# Side-chain replacements in a minibinder against endoribonuclease YbeY

Target, endoribonuclease YbeY from Alphaproteobacteria: MIESLVEDEGWFEALPGLEGLVGDCLSAAASAEPALDREIALLFCDDAAIMELNSRFRGKDRPTNVLSFPSGQEKGFLGDIAIARETCLAEAADKNIPLRDHAAHLIIHGMLHLIGYDHETEGEAAVMERREAEILRAMGIAHPYGGE

Starting binder: MKLSKKTINNIVSRVAAILGEAATPSTKKVIEDVLKLLKEQLEEGQSYLKIAYKLKQKIKENVKDKKEKEELMKKLSEGFYVLDEYYKKIFKKN

Predicted complex (target, then binder):
Amino acid sequence: MIESLVEDEGWFEALPGLEGLVGDCLSAAASAEPALDREIALLFCDDAAIMELNSRFRGKDRPTNVLSFPSGQEKGFLGDIAIARETCLAEAADKNIPLRDHAAHLIIHGMLHLIGYDHETEGEAAVMERREAEILRAMGIAHPYGGE
Amino acid sequence: MKLSKKTINNIVSRVAAILGEAATPSTKKVIEDVLKLLKEQLEEGQSYLKIAYKLKQKIKENVKDKKEKEELMKKLSEGFYVLDEYYKKIFKKN
């Protein structure tokens, strides 16, 4: 189960059908990675909120598109994801893709982090990116990493 | 993450002191409700973001005066630094 916490109400205008998209992301991701079939909280916020989180927990004084907060628990609550509206909008516009597709990618990216995927090395990045693309393809969303 | 009862009580006490700095006669009840919710959520082992969201919503929904709401939200943000001391150890970078 995934709980949407809409702190920035601008998300409703930017992404009509937000709840349906979140459900589709969990369904597709959990089909590929059964470990994701656990409780997740997804915070829909703005750049200011995510920048504060980024500063407090990672020591970076800038906004980012998505942050993941694993619970550290073996069962029950899996973790939290925060996604920032303004940065997500700007990135989607820059990539010339629908916000819905970009948000789906970032949500899935955050989910994979919750279960231990990472991109510290080139090998890890390739594995994670391939997994993201597979899940997005099952949702009918174009390959997120060009040139492949 | 589950914290000990002693740790939870210490967190709630420290946050209570911070929120108390913004207390008014009209916000006293809301502050008590926020602290009760904080304690319950910590005892349940809820995530940091979920706790923070719920506390903010409690204030937004129950404090009508703009000035009082802004001050209490500001103090709540200061209170989150208390929680940071206990949650930082497990977070992953993006």
């Amino acid at each position: 189960m995934i709980e949407s916490l809409v702190e920035d109400e601008g998300w409703f205008e930017a992404l009509p059908g937000l709840e349906g998209l979140v459900g589709d992301c969990l369904s597709a991701a959990a089909s590929a990675e059964p470990a994701l079939d656990r409780e997740i909280a997804l915070l829909f916020c703005d750049d200011a909120a995510i920048m504060e989180l980024n500063s407090r927990f990672r020591g970076k004084d800038r906004p980012t598109n998505v942050l993941s907060f694993p619970s550290g628990q073996e069962k029950g609550f899996l973790g939290d994801i925060a996604i920032a509206r303004e940065t997500c909008l700007a990135e989607a516009a820059d990539k010339n893709i629908p916000l819905r597709d970009h948000a789906a990618h970032l949500i899935i990216h955050g989910m994979l982090h919750l279960i231990g995927y990472d991109h510290e090395t080139e090998g890890e990045a390739a594995v994670m990116e391939r997994r993201e693309a597979e899940i997005l393809r099952a949702m009918g969303i174009a390959h997120p990493y060009g040139g492949e | 993450m589950k914290l000990s009862k002693k740790t939870i009580n210490n967190i709630v006490s420290r946050v209570a002191a911070i929120l108390g700095e913004a207390a008014t006669p009209s916000t006293k009840k809301v502050i008590e409700d926020v602290l009760k919710l904080l304690k319950e959520q910590l005892e349940e082992g809820q995530s940091y973001l979920k706790i923070a969201y719920k506390l903010k919503q409690k204030i937004k929904e129950n404090v009508k005066d703009k000035k009082e709401k802004e001050e209490l939200m500001k103090k709540l943000s200061e209170g989150f630094y208390v929680l940071d001391e206990y949650y930082k150890k497990i977070f992953k970078k993006n």

All structures and effects on binding are computed predictions, not measurements.

## Leu49 to Arg, Tyr53 to Lys, Phe80 to Arg

Binder Leu49 rests against target Leu43, Leu53, Phe69 and Asp80, binder Tyr53 covers target Leu5, Val6 and Glu7, and binder Phe80 makes a backbone hydrogen bond to target Arg56. With these replacements the predicted interaction suffers greatly, so the starting design remains the baseline. No reliable pose emerges. A charge in the largely hydrophobic Leu49 site is a plausible cause, though it is not isolated.

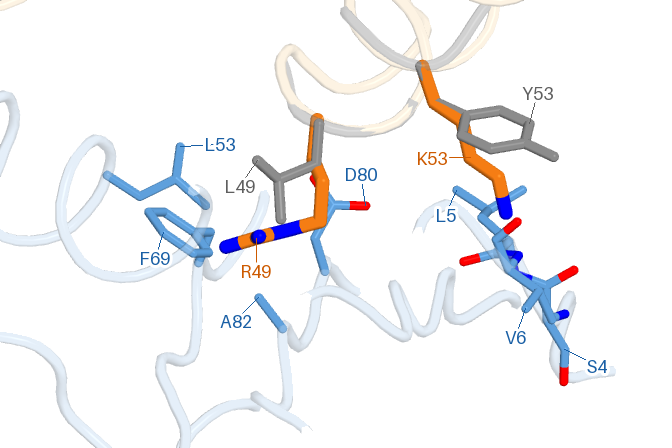
Leu49 to Arg and Tyr53 to Lys overlaid on the baseline pose, with old side chains gray, new ones orange, and target residues, including Leu5, Leu53 and Phe69, blue. Only one of the repeated predictions is pictured each time, with dashes for its possible hydrogen bonds; the description keeps to bonds found in a majority of the models.

## Tyr48 to Met, Lys50 to Tyr, Tyr87 to Phe

Binder Tyr48 hydrogen-bonds to target Arg56 and touches target Phe57, which binder Tyr87 grazes. Binder Lys50 forms a salt bridge with target Glu3. If these replacements are introduced, the predicted verdict is severe impairment. The binder's placement becomes uncertain, perhaps because Met and Tyr cannot reproduce the hydrogen bond and salt bridge.

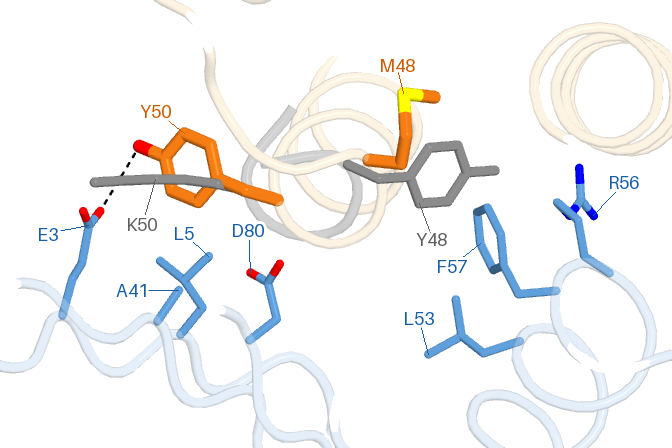
Lys50 to Tyr and Tyr48 to Met, with target Glu3, Arg56 and Phe57.

## Leu49 to Arg, Lys56 to Tyr, Phe80 to Tyr

Binder Leu49 occupies its hydrophobic site, while binder Lys56 and Phe80 meet target Glu7 and Arg56, respectively. In this model, the replacements leave the binder far worse at binding. No dependable pose is found. Arg49 is again a suspect, although losing the salt bridge to Glu7 may contribute.

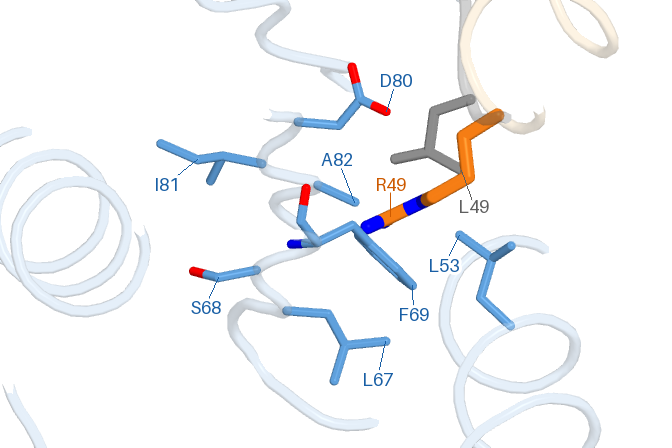
Leu49 to Arg overlaid on the baseline pose, with target Leu53, Phe69 and Asp80.

## Asp84 to Ala

Binder Asp84 forms a salt bridge with target Arg56 and lies against target Phe57. The predicted verdict on Ala is improved binding, and this variant becomes the baseline. Ala84 keeps the Phe57 contact, binder Ser77 gains hydrogen bonds to target Glu52 and Arg56, and binder Lys50 reaches target Ala41. A methyl group probably suits the aromatic ring better than a carboxylate, which is costly to strip of water, and this may outweigh the lost salt bridge.

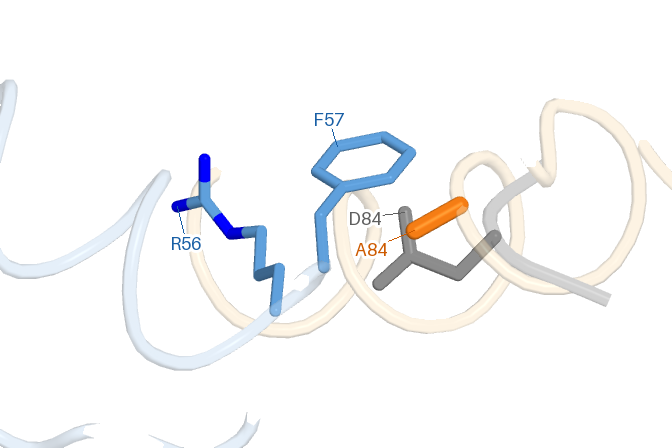
Asp84 to Ala, with target Arg56 and Phe57.

## Lys50 to Tyr, Tyr53 to Lys, Lys56 to Val

Binder Lys50 and Lys56 pair with target Glu3 and Glu7, and binder Tyr53 lies along the same stretch. Swap in these residues and the design is predicted to end up a much weaker binder. Its pose is unresolved. Removing both salt bridges is a likely reason, and the new Lys53 apparently cannot compensate.

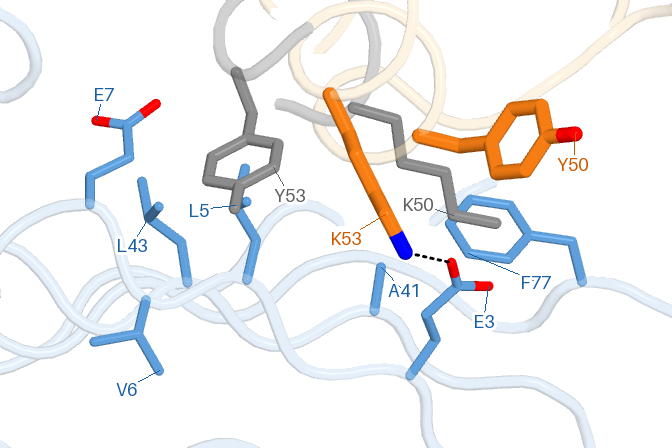
Tyr53 to Lys and Lys50 to Tyr, with target Glu3, Leu5 and Glu7.

## Tyr48 to Gly, Tyr87 to Val, Lys93 to His

Binder Tyr48 and Tyr87 both contact target Phe57, while binder Lys93 only brushes target Arg58 and His113. Carrying these replacements, the modelled complex appears far less stable than the baseline. Its contacts cannot be assigned, but stripping the aromatic rings from around Phe57 may be responsible. Glycine also tends to destabilize helices.

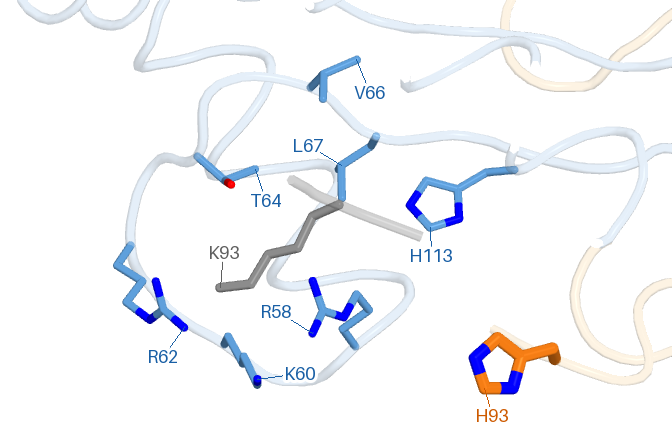
Lys93 to His overlaid on the baseline pose, with target Arg58, Val66 and His113.

## Lys56 to Gly, Ser77 to Val, Tyr87 to Phe

Binder Lys56 pairs with target Glu7, binder Ser77 hydrogen-bonds to target Glu52 and Arg56, and binder Tyr87 touches target Phe57. The predicted interaction with this variant suffers greatly. No trustworthy pose results, possibly because neither Gly nor Val offers a polar side chain to those charged partners.

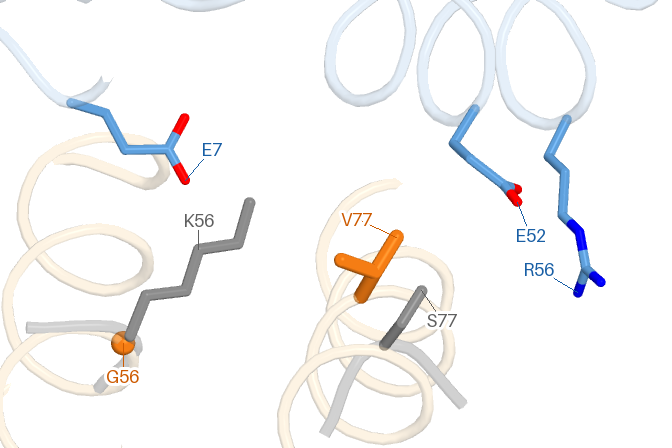
Ser77 to Val and Lys56 to Gly, with target Glu7, Glu52 and Arg56.

## Phe91 to Tyr

Binder Phe91, late in the fourth helix, sits against target Phe57 and Phe69. If Tyr is introduced, the predicted verdict is improvement, and Tyr91 joins Ala84 in the baseline. It keeps both aromatic contacts, reaches target Pro70 and Ser71, and hydrogen-bonds to target Asp80. Backbone hydrogen bonds also appear from binder Tyr48 and Leu49 to Asp80, and from binder Lys92 to Pro70. The added hydroxyl likely anchors the ring without sacrificing its packing.

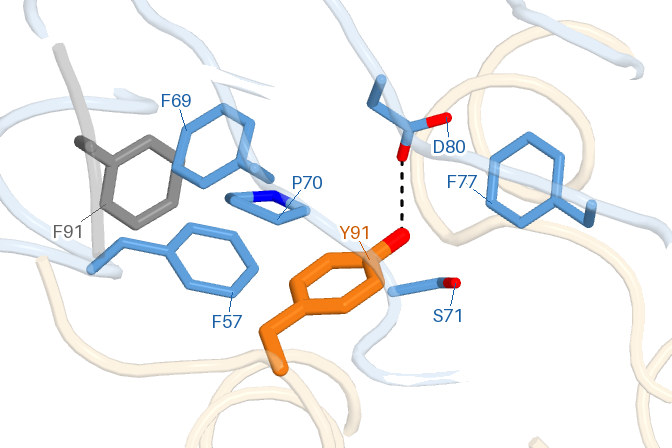
Phe91 to Tyr, with the earlier binder overlaid on the new pose beside target Phe57, Phe69 and Asp80.

## Glu71 to Lys, Phe80 to Leu

Binder Glu71 has no lasting target contact, and binder Phe80 leans on target Arg56. In this model, the pair leaves the binder about as good at binding, and the baseline is retained. Lys71 also stays free of the target and Leu80 only skims Arg56, while binder Ala84 now touches Arg56 and binder Leu49 reaches target Ala82. The ring at binder position 80 seems dispensable.

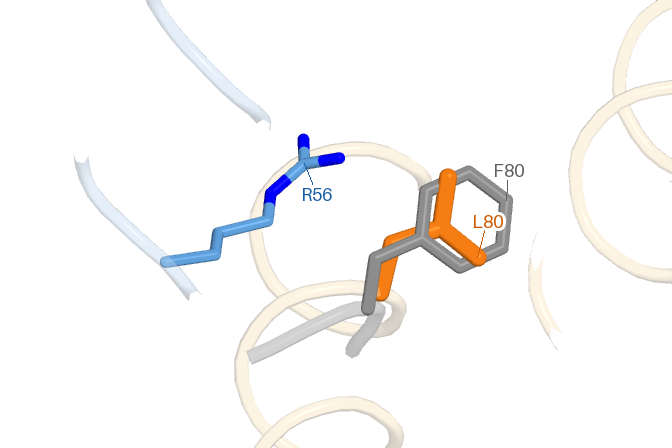
Phe80 to Leu, with target Arg56.

## Tyr53 to Asn

Binder Tyr53, in the third helix, lies over target Leu5 and Glu7. The predicted verdict on Asn is essentially unchanged binding, and it is not carried forward. Asn53 keeps both contacts and adds a hydrogen bond to Glu7, while binder Lys56 stops packing against that glutamate. The gain and loss may cancel.

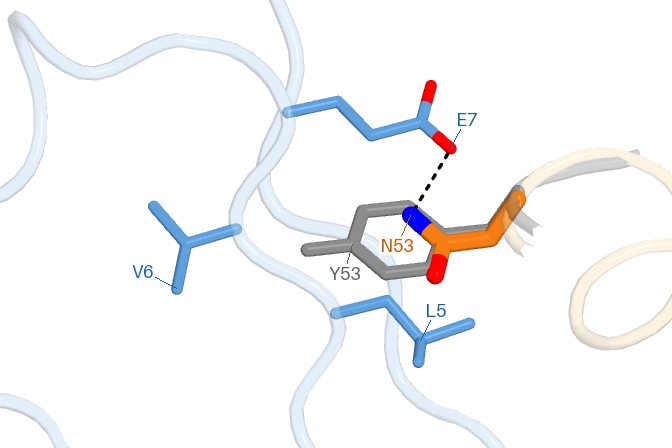
Tyr53 to Asn, with target Leu5, Val6 and Glu7.

## Tyr48 to His, Lys88 to Trp

Binder Tyr48 touches target Leu53 and Phe57 and hydrogen-bonds to target Arg56 and Asp80. Binder Lys88 lies on Phe57 and bonds to the Arg56 backbone. Swap in His and Trp and the expected result is a much weaker binder. His48 retains only Phe57, Trp88 meets target Phe57 and Arg58, and binder Ser77 loses its bond to Arg56. The smaller histidine probably cannot span tyrosine's partners, though Trp may share the blame.

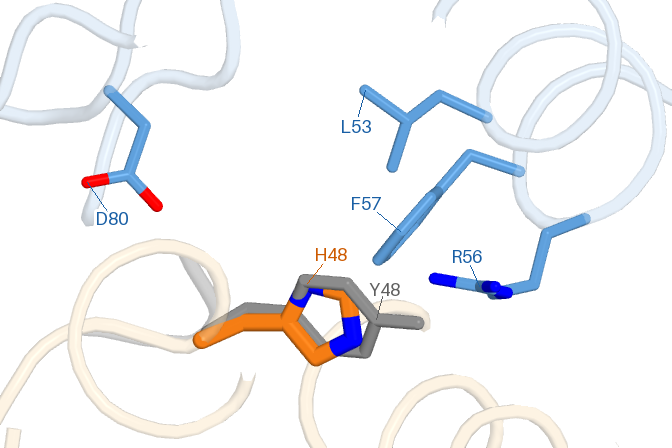
Tyr48 to His, with target Leu53, Arg56, Phe57 and Asp80.

## Lys88 to Trp

This step changes only binder Lys88, the neighbour of target Arg56 and Phe57. Carrying Trp, the modelled complex appears less stable than the baseline. Trp88 touches Phe57 but makes no bond to Arg56. Binder Lys92 loses its backbone bond to target Pro70, while binder Asn94 reaches target Gly72. The decline is smaller than in the previous step, suggesting that His48 adds a cost of its own.

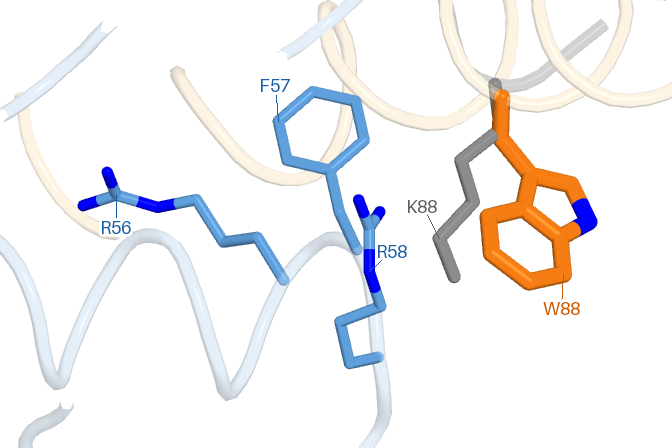
Lys88 to Trp, with target Arg56, Phe57 and Arg58.

## Leu49 to Met, Lys88 to Ile, Tyr91 to Phe

Binder Leu49 contacts target Leu43, Leu53 and Asp80, while binder Lys88 and Tyr91 hydrogen-bond to target Arg56 and Asp80, respectively. The predicted interaction with this variant suffers heavily. Met49 preserves leucine's contacts and adds target Phe69, but Ile88 and Phe91 lack those hydrogen bonds, and binder Lys92 again loses its bond to target Pro70. This points toward positions 88 and 91 without separating them.

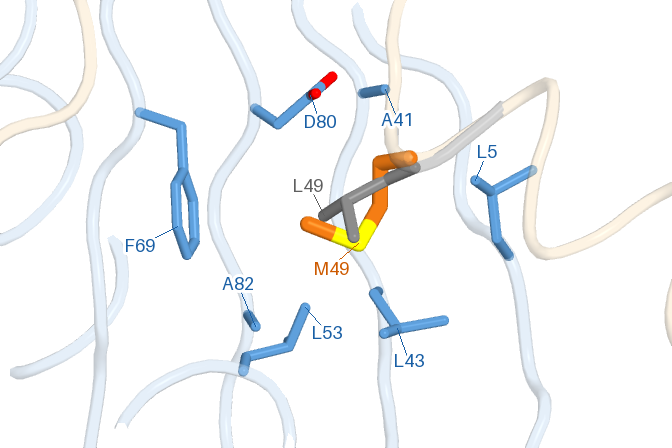
Leu49 to Met, with target Leu43, Leu53, Phe69 and Asp80.

## Lys88 to Phe

Binder Lys88 extends from the fourth helix across target Phe57 to the backbone of target Arg56. If Phe is introduced, the predicted verdict is impairment. Phe88 keeps only the Phe57 contact, and the bond between binder Lys92 and target Pro70 disappears. As with Trp, a rigid ring seems a poor substitute for a flexible, charged chain.

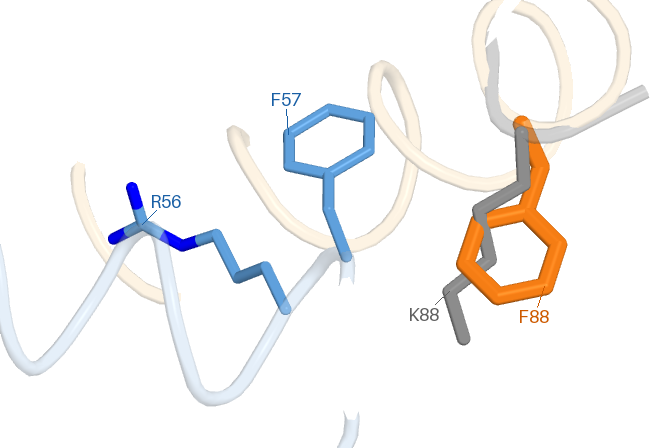
Lys88 to Phe, with target Arg56 and Phe57.

## Phe80 to Leu, Tyr81 to Arg, Lys93 to Gln

Binder Phe80 and Tyr81 rest on target Arg56, and Tyr81 hydrogen-bonds to target Ser55. Binder Lys93 has no persistent partner. In this model, the replacements leave the binder better at binding, and all enter the baseline. Leu80 and Arg81 reproduce the old contacts and Gln93 stays free. Binder Ala84 gains contact with Arg56, while binder Lys88 loses its bond to it. These contacts do not explain the gain, and no single replacement can be credited.

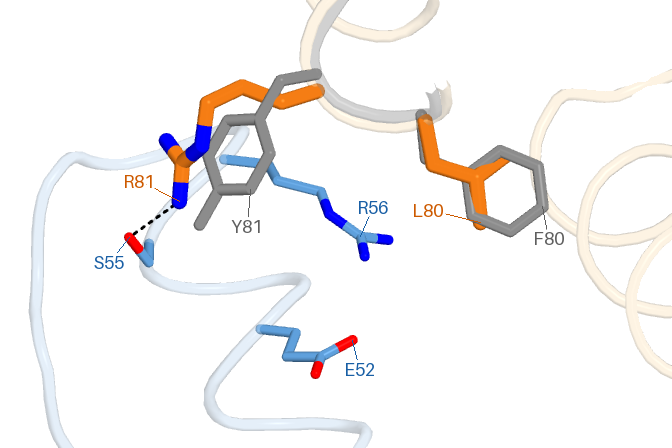
Tyr81 to Arg and Phe80 to Leu, with target Glu52, Ser55 and Arg56.

## Lys50 to Ser, Tyr53 to His, Lys88 to Leu

Binder Lys50 pairs with target Glu3 and touches target Ala41, binder Tyr53 covers target Leu5 and Glu7, and binder Lys88 meets target Phe57. The predicted verdict on this combination is greatly reduced binding. Ser50 offers Glu3 only a hydrogen bond, His53 keeps its partners and bonds to Glu7, and Leu88 stays on Phe57. Binder Tyr48 loses target Leu53. Removing the lysines seems the likelier cause, since position 53 tolerates Asn.

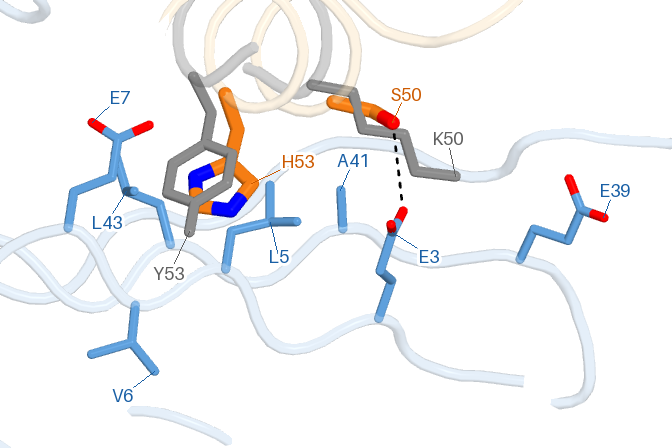
Tyr53 to His and Lys50 to Ser, with target Glu3, Leu5 and Glu7.

## Leu3 to Phe, Ile90 to Val

Binder Leu3 lies in a loop without regular target contact, and binder Ile90 just grazes target Ser71. Swap in Phe and Val and the design is predicted to end up a stronger binder, becoming the baseline. The contacts are unchanged and offer no explanation.

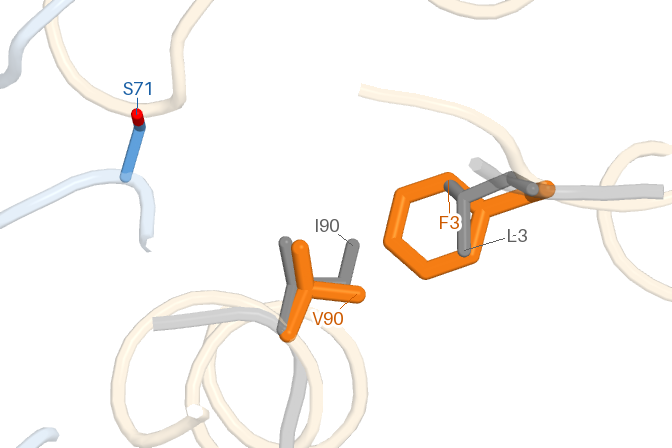
Ile90 to Val and Leu3 to Phe, with target Ser71.

## Lys88 to Val

Binder Lys88 now touches only target Phe57. Carrying Val, the modelled complex appears far less stable than the baseline. Val88 still meets Phe57, but binder Tyr48 and Leu49 lose their backbone bonds to target Asp80, and binder Arg81 approaches the like charge of target Arg56. Because the baseline lysine already lacks its hydrogen bond, its value may lie in its charge or flexibility. Valine, branched next to the backbone, also suits helices poorly.

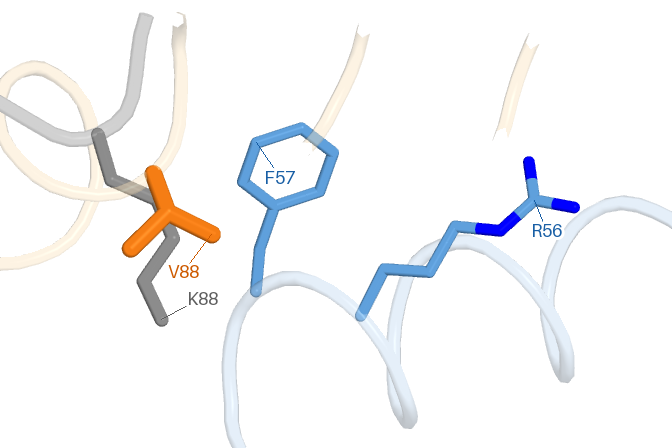
Lys88 to Val, with target Arg56 and Phe57.

## The final design and what YbeY favors

The best design combines Leu3 to Phe, Phe80 to Leu, Tyr81 to Arg, Asp84 to Ala, Ile90 to Val, Phe91 to Tyr and Lys93 to Gln. It is predicted to bind far better than the start, through a confidently modelled interface.

Final binder: MKFSKKTINNIVSRVAAILGEAATPSTKKVIEDVLKLLKEQLEEGQSYLKIAYKLKQKIKENVKDKKEKEELMKKLSEGLRVLAEYYKKVYKQN

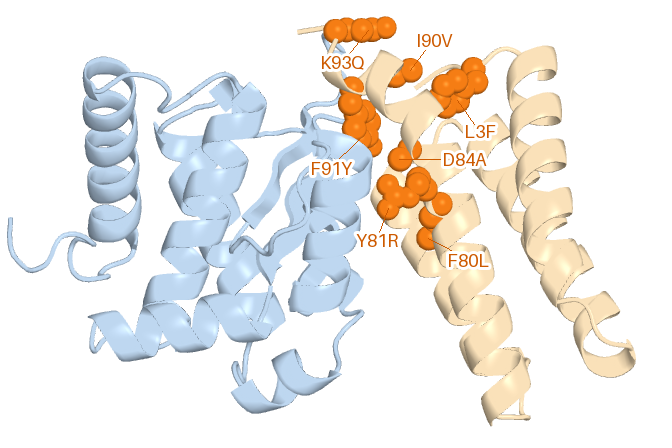
The final complex, with the target pale blue, the binder pale orange, and side chains that differ from the start as orange spheres.

The predictions favor a binder that covers target Leu43, Leu53, Phe57 and Phe69 while hydrogen-bonding to target Asp80. Binder Ser47, Tyr48, a nonpolar residue at 49 and Tyr91 do this together. The best-isolated gains come from the hydroxyl of Tyr91 and from a small, uncharged Ala84 beside target Phe57.

Around this core, they favor binder Lys50 and Lys56 opposite target Glu3 and Glu7, and binder Ser77, Leu80 and Arg81 around target Arg56, though that evidence comes from combined replacements. Binder position 53 accepts Tyr or Asn. Position 88 is best left as Lys, since every variant with an aromatic or aliphatic residue there is predicted to bind less well. Less directly, the predictions argue against Arg at binder position 49, against shrinking Tyr48, and against removing the lysines that face the target's glutamates.